Substitutions in an antibody Fv designed against a stress-response A/B barrel domain-containing protein

Target sequence: MLKHIVMFKLKEDYQGKDKSSLAKEIKEALEKLPSLIPQIKHYEVGINQLDDPRAYDIVLVSAFENKDELEIYRNHSAHKKTLEFILERALDAKVVDYFI

Starting Fv: VH: DVQLQESGPSLVKPSQTLSLTCSVTGDSVSPFEQSWIRKFPGNRLEYMGYVDYTGDTYYNPSLKSRISITRDTSKNQYYLDLNSVTTEDTATYYCANYMDKYWGQGTLVTVSA VL: DIVLTQSPATLSVTPGNSVSLSCRASQSVDDSLHWYQQKSHESPRLLIKFADERHSGIPSRFSGSGSGTDFTLSINSVETEDFGMYFCQQDATPPHTFGGGTKLEIK

Here is the predicted structure of the unmutated complex.
Amino acid sequence: MLKHIVMFKLKEDYQGKDKSSLAKEIKEALEKLPSLIPQIKHYEVGINQLDDPRAYDIVLVSAFENKDELEIYRNHSAHKKTLEFILERALDAKVVDYFI
Amino acid sequence: DVQLQESGPSLVKPSQTLSLTCSVTGDSVSPFEQSWIRKFPGNRLEYMGYVDYTGDTYYNPSLKSRISITRDTSKNQYYLDLNSVTTEDTATYYCANYMDKYWGQGTLVTVSA
Amino acid sequence: DIVLTQSPATLSVTPGNSVSLSCRASQSVDDSLHWYQQKSHESPRLLIKFADERHSGIPSRFSGSGSGTDFTLSINSVETEDFGMYFCQQDATPPHTFGGGTKLEIK
């Protein structure tokens, strides 16, 4: 199993919406992907709830069978459309990939 | 709006390294993907490679040992290095925002002795 | 590599008439097929993304259809500003590739 973990830091404001609203929209968009992309084996979206100046705002915790399956996910059109939505609202992203 | 502009030399000698900069301005998506594409004489387009939102690079196998794409996200600048050029590398070079499909104006690079 | 074959290579049309441009992929790209216009001395301009989604600011006379391996760009009532090169591009599988282009020219 390959774990794919991504954290996003969001803009404070985007088109009149505050960070909390942006996080909820992103979570909703991401949560549609498991029904569309069979390669997803585990998919959890969390919104930061603790006040810490070092904290990012939203996390994706996902799992795939192997690297080839992750690449299928990355190149899937549903994922690309969702990623475009996220990146318009984001300031930064960090990723950790590891085998279990 | 996002605006992309390529800059660099218009003439490069064979065996040298072609180095170009893509400067991104406007309401940029950050982090975002950036790609380099070139158009040869005769209207053939070649996708050279890209850097994705995580900073991973992907290169066209036809260029694999000669190409380097790097970025400086603090400056919103992306860089193309193409080593050991020949006259067959003469082309118009474009940077593009992969996710939004916005393209720079292009810069013609001629490789000749 | 996924090969995109565009046909015809050249299409001559009288303004006001409608045309269709074909792009055929060597393997399925699902809906990850995009259409670009390039006029002389200009950079490529995105027309259609994900097979059928018109990009912002593109006139409604442009439309796309298809999925998998067979894709069509349609231009209803061609205008004189529409003449130039048209390319399809896939980003389903790296390396991302372009078709060879269709030249749309005045008849």

The site on this A/B barrel protein spanned a helical surface, bearing K80, K81, L83, E84 and L87, and neighboring strands, bearing F8, D92, A93 and V95. Binder residues are marked HC (heavy chain) or LC (light chain) and numbered sequentially along each chain; unmarked residues belong to the target. All structures and outcomes here were computed predictions, not laboratory measurements. Each round modified the best design so far, the baseline, and substitutions were carried forward only where stated.

Round 1 combined HC Y53K and HC Y58R in CDR-H2. The first tyrosine had packed against F8 and L83, while the second grazed E71 and R74. The predicted binding outcome, relative to the baseline, was a loss. HC K53 formed a salt bridge with D92 but lay near the like-charged K94, and HC R58 only brushed E71. The salt bridge probably could not repay the lost aromatic packing.

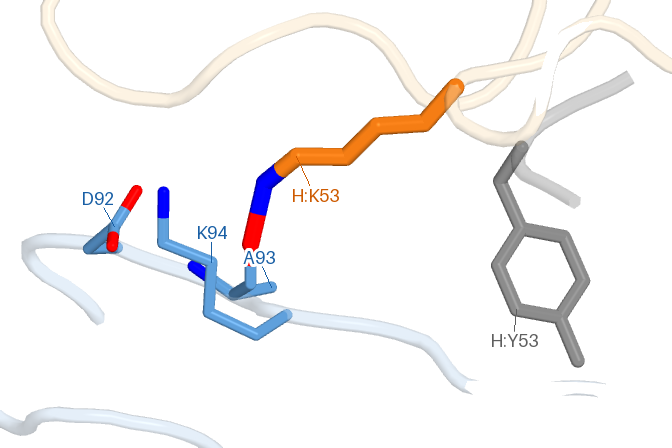
HC Y53K near D92, A93 and K94, with the old binder overlaid on the new pose (old side chain gray, new orange, target blue). The close-ups each come from a single predicted structure, whose polar contacts are dashed; a bond that most other predictions lack is treated as absent in the text.

Round 2 tested HC M99F in CDR-H3, where methionine had rested on K80, L83 and E84. Per the model, it probably did not alter affinity. The ring packed only against E84, while HC F32 gained contact with L91, perhaps offsetting the difference.

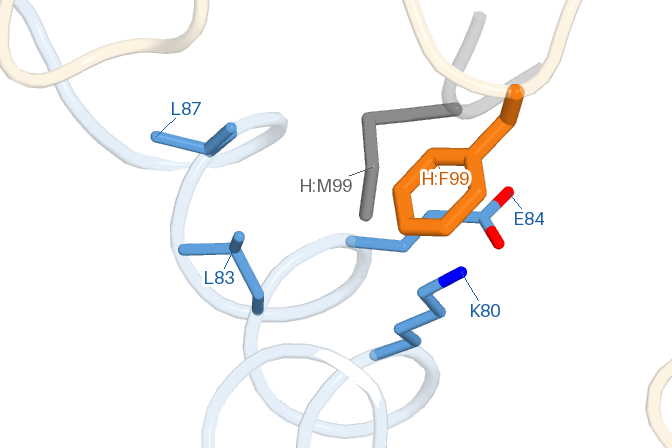
HC M99F with K80, L83, E84 and L87.

Round 3 paired HC S30L in CDR-H1 with HC Y98E in CDR-H3. The serine had grazed L91 and D92; the tyrosine had no steady contact. The pair seemed to leave predicted affinity where it was. HC L30 packed against L87 and D92, and HC E98 brushed E84. HC F32 reached R74, H79 and L83 as HC M99 left L83, suggesting that packing was mainly redistributed.

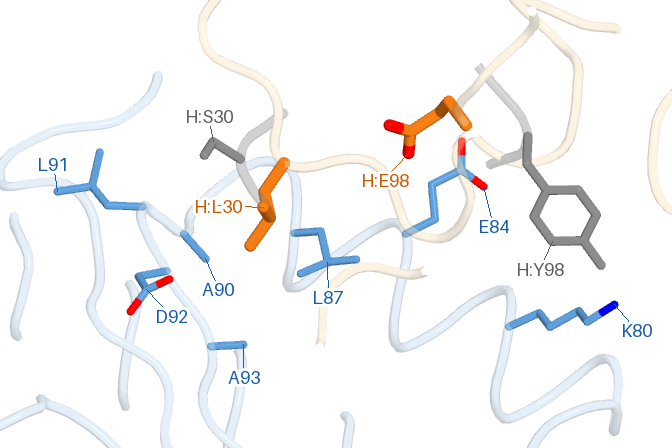
HC S30L and HC Y98E with target residues including E84, L87 and D92.

Round 4 introduced LC D91Y and LC P94Y in CDR-L3. The aspartate had held K80 through a salt bridge, packing and a backbone hydrogen bond, and the proline lay against N75. The variant's modelled affinity probably sank far below the baseline. LC Y91 kept all but the salt bridge, and LC Y94 scarcely reached N75. HC Y53 shifted from F8 and L83 to V95, and HC M99 lost E84. Removing the charge partner of K80 was a plausible cause, although neither substitution was tested alone.

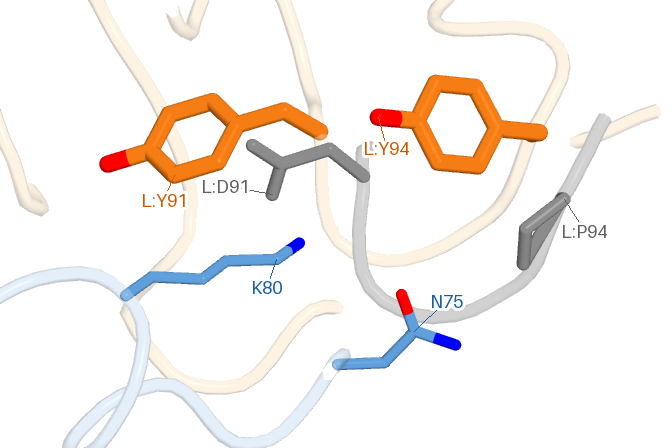
LC D91Y and LC P94Y with N75 and K80.

Round 5 tested HC Y58P, replacing the tyrosine that grazed E71 and R74. Against the baseline, the computed binding outcome was a wash. Proline made no steady contact, suggesting that the tyrosine contributed little in this pose.

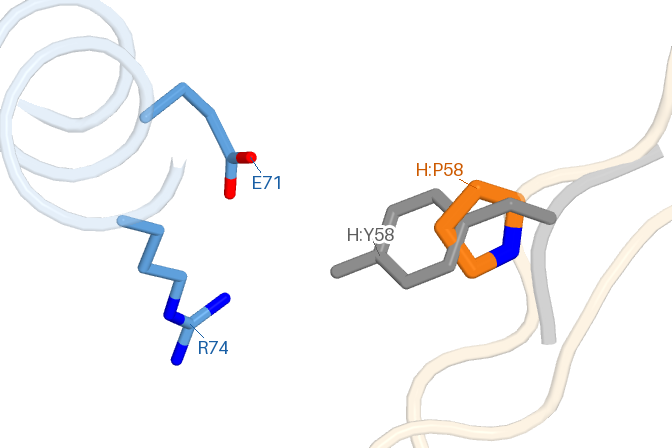
HC Y58P with E71 and R74.

Round 6 combined HC T54L in CDR-H2 with HC M99F. The threonine had contacted V95, and the methionine K80, L83 and E84. Per the model, the pair probably boosted affinity, and both were carried forward. HC L54 spread across A93, K94 and V95, while HC F99 covered L83, E84 and L87. Since HC M99F alone had been neutral, leucine's broader coverage of the strand likely mattered, by itself or together with the ring.

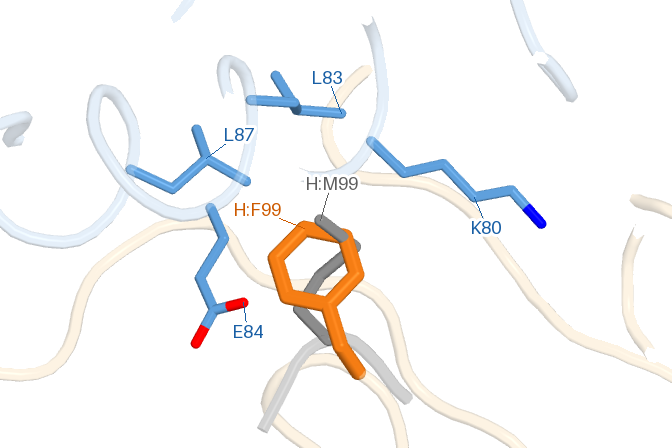
HC M99F beside K80, L83, E84 and L87.

Round 7 tested LC P94S, replacing the proline that lay against N75. It appeared to leave predicted affinity higher, and serine entered the baseline. LC S94 only skimmed E71, R74 and N75, so its contacts did not explain the gain.

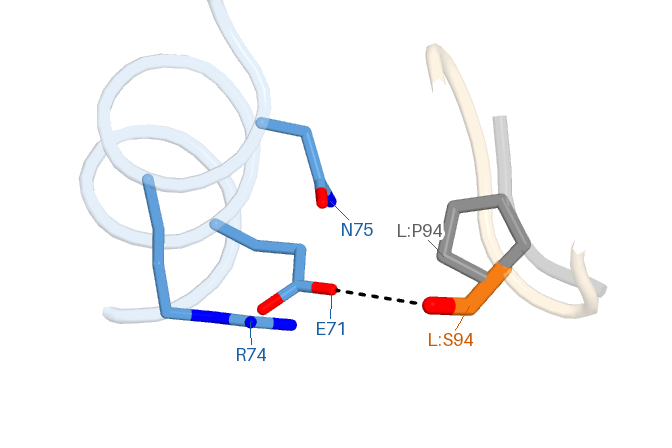
LC P94S with E71, R74 and N75.

Round 8 paired HC S30I with HC Y98R. In this baseline, the serine hydrogen-bonded to the A90 backbone and the tyrosine rested on E88. The variant's computed affinity probably fell below the baseline. HC I30 made no steady contact, HC R98 grazed N75 and K80, and HC P31 lost L91. New packing of HC E33 against L87 and a hydrogen bond from LC S32 to K80 apparently did not compensate.

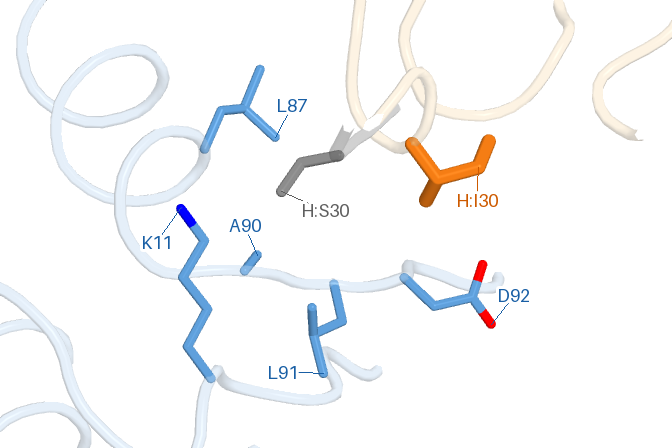
HC S30I with K11, L87, A90, L91 and D92.

Round 9 introduced HC P31R in CDR-H1 and HC Y98G. The proline had packed against L91 and D92, and the tyrosine against E88. The predicted binding outcome was a draw with the baseline. HC R31 hydrogen-bonded to the A90 backbone and contacted A90 and L91, though near the like-charged K11. These contacts may have balanced the losses: glycine had no steady partner, HC S30 released A90, and framework residue LC K49 lost its salt bridge with E84.

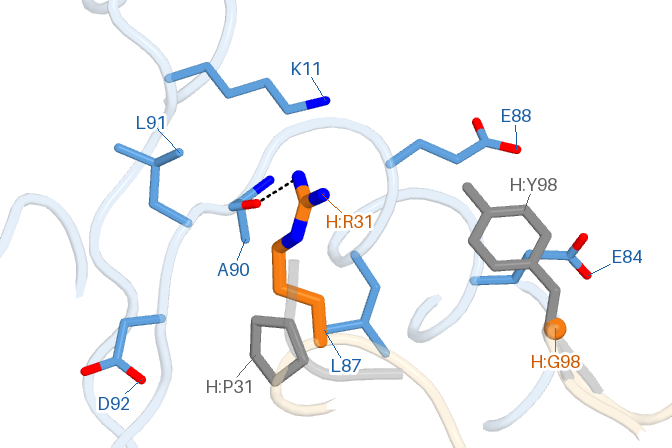
HC P31R and HC Y98G with target residues including K11, E88, A90 and L91.

Round 10 combined HC F99W with LC F50E in CDR-L2. HC F99 had covered L83, E84 and L87, and LC F50 had covered S77, K80 and K81. According to the model, the pair probably lowered affinity. Tryptophan packed against K80 and E84 but left both leucines. Glutamate found no steady partner despite the nearby lysines, LC D31 lost its bonds to S77 and K81, and HC S30 released A90. The phenylalanines may simply have fitted the helix better.

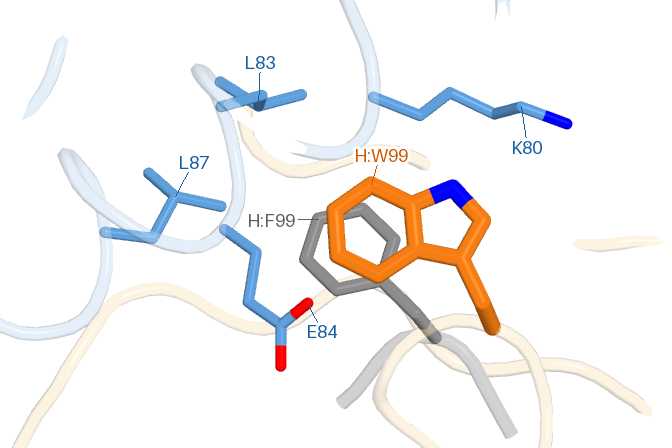
HC F99W with K80, L83, E84 and L87.

Round 11 paired HC S30I with HC Y58D. The serine had bonded to the A90 backbone, and the tyrosine by now packed against and hydrogen-bonded to R74. The pair seemed to leave modelled affinity far lower. HC I30 contacted L87, HC D58 had no steady partner, and HC P31 lost L91. The tyrosine may have mattered more than in round 5, but HC S30I had now featured in two losses, so the cause remained uncertain.

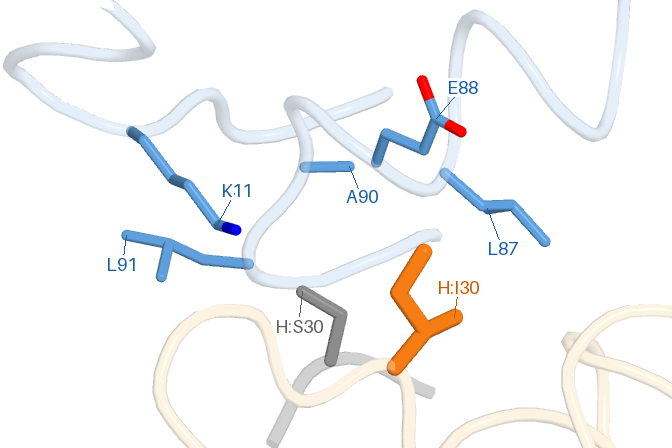
HC S30I with K11, L87, E88, A90 and L91.

Round 12 tested HC F32W in CDR-H1, where phenylalanine had grazed L87. The variant's predicted affinity probably stayed level with the baseline. Tryptophan hydrogen-bonded to the L87 backbone and packed against L87, A90, L91 and D92. However, HC S30 lost A90 and HC P31 lost L91, so the larger ring seemingly just took over from its neighbors.

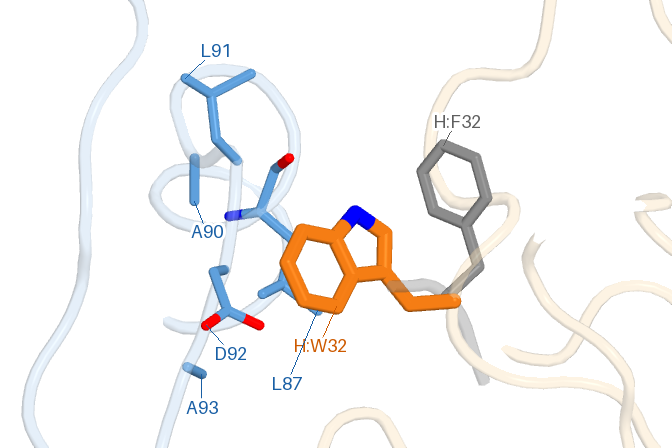
HC F32W with L87, A90, L91, D92 and A93.

Round 13 introduced HC S30T and HC Y98F, replacing the residues that bonded to A90 and rested on E88, respectively. The computed binding outcome was neither gain nor loss. Threonine only brushed K11, A90 and L91, and HC P31 lost L91, while HC F98 packed against L87 and E88. Added nonpolar contact may have offset the missing hydrogen bond.

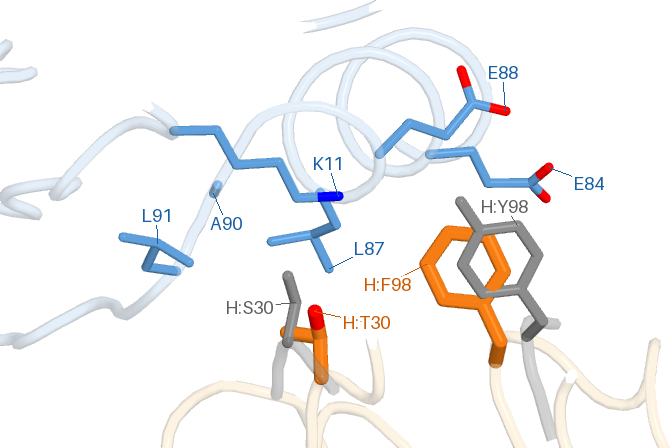
HC S30T and HC Y98F with target residues including K11, L87, E88 and A90.

Round 14 combined HC P31R with LC H96Y in CDR-L3. The proline had contacted L91 and D92, and the histidine had grazed N75. Per the model, the pair probably raised affinity, and both were retained. LC Y96 packed against N75 and hydrogen-bonded to N75 and K80, whereas HC R31 made no steady contact. HC V29 gained E88 and HC F32 gained A90 and L91, while HC S30 released A90 and LC K49 released E84. Tyrosine's longer polar reach was a likely contributor, although rearrangement of CDR-H1 could also have helped.

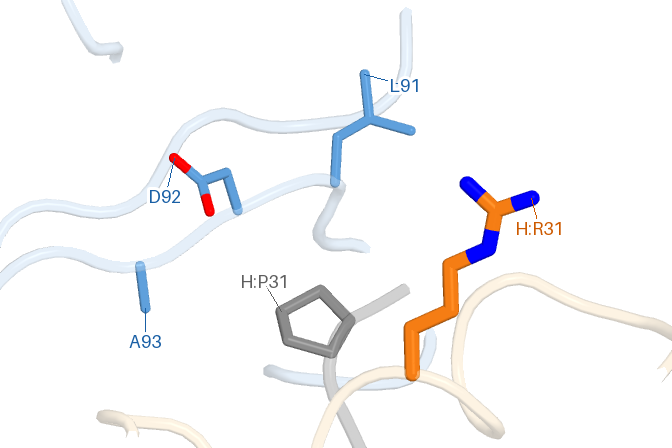
HC P31R with L91, D92 and A93.

Round 15 tested HC D56Y in CDR-H2, where aspartate had no steady contact. It appeared to leave predicted affinity lower. Tyrosine hydrogen-bonded to D97 and HC D52 gained a salt bridge with R74, but HC Y58 stopped packing against R74 and LC Y96 lost its bond to K80. Disturbing those established contacts probably cost more than the new ones supplied.

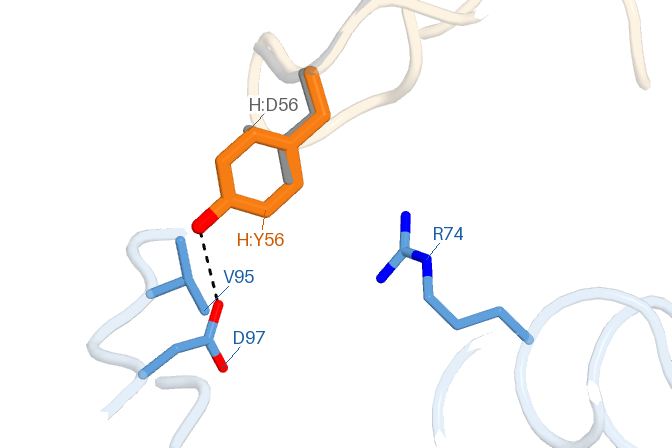
HC D56Y with R74, V95 and D97.

The best design came from round 14 and carried HC P31R, HC T54L, HC M99F, LC P94S and LC H96Y. It was predicted to bind far better than the starting Fv, with a confidently modelled interface.

Final Fv: VH: DVQLQESGPSLVKPSQTLSLTCSVTGDSVSRFEQSWIRKFPGNRLEYMGYVDYLGDTYYNPSLKSRISITRDTSKNQYYLDLNSVTTEDTATYYCANYFDKYWGQGTLVTVSA VL: DIVLTQSPATLSVTPGNSVSLSCRASQSVDDSLHWYQQKSHESPRLLIKFADERHSGIPSRFSGSGSGTDFTLSINSVETEDFGMYFCQQDATSPYTFGGGTKLEIK

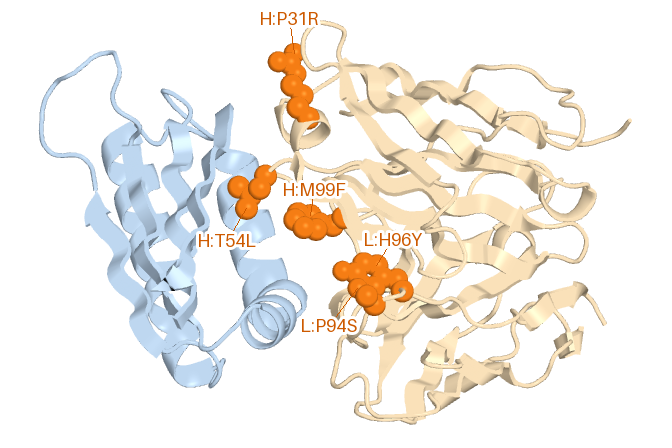
The final complex, with the target pale blue, the binder pale orange and side chains differing from the start as orange spheres.

Overall, the predictions favored aromatic and aliphatic HC side chains on the target's nonpolar patches: HC Y53 on F8, L83, L87 and A93, HC L54 on A93 and V95, HC F99 on L83 and L87, and HC F32 around L91. Along the helix, they favored acidic LC D91 at K80, acidic LC D31 and LC E53 at K81, aromatic LC F50 over S77 and K81, and basic HC K101 at E84. Tyrosines supplied both packing and hydrogen bonds, with HC Y58 at R74, HC Y98 near E84 and E88, and LC Y96 near N75 and K80. Serine was preferred to proline at LC 94, and HC D27 and HC S28 gave K11 polar partners.

The predictions disfavored variants that put charges in place of HC Y53, LC F50 or HC Y58, removed the LC D91 charge, or placed isoleucine at HC 30, although all of that evidence came from paired substitutions. They also gave no support to adding bulk, as at HC 32 or HC 56, where new contacts came at the expense of existing ones.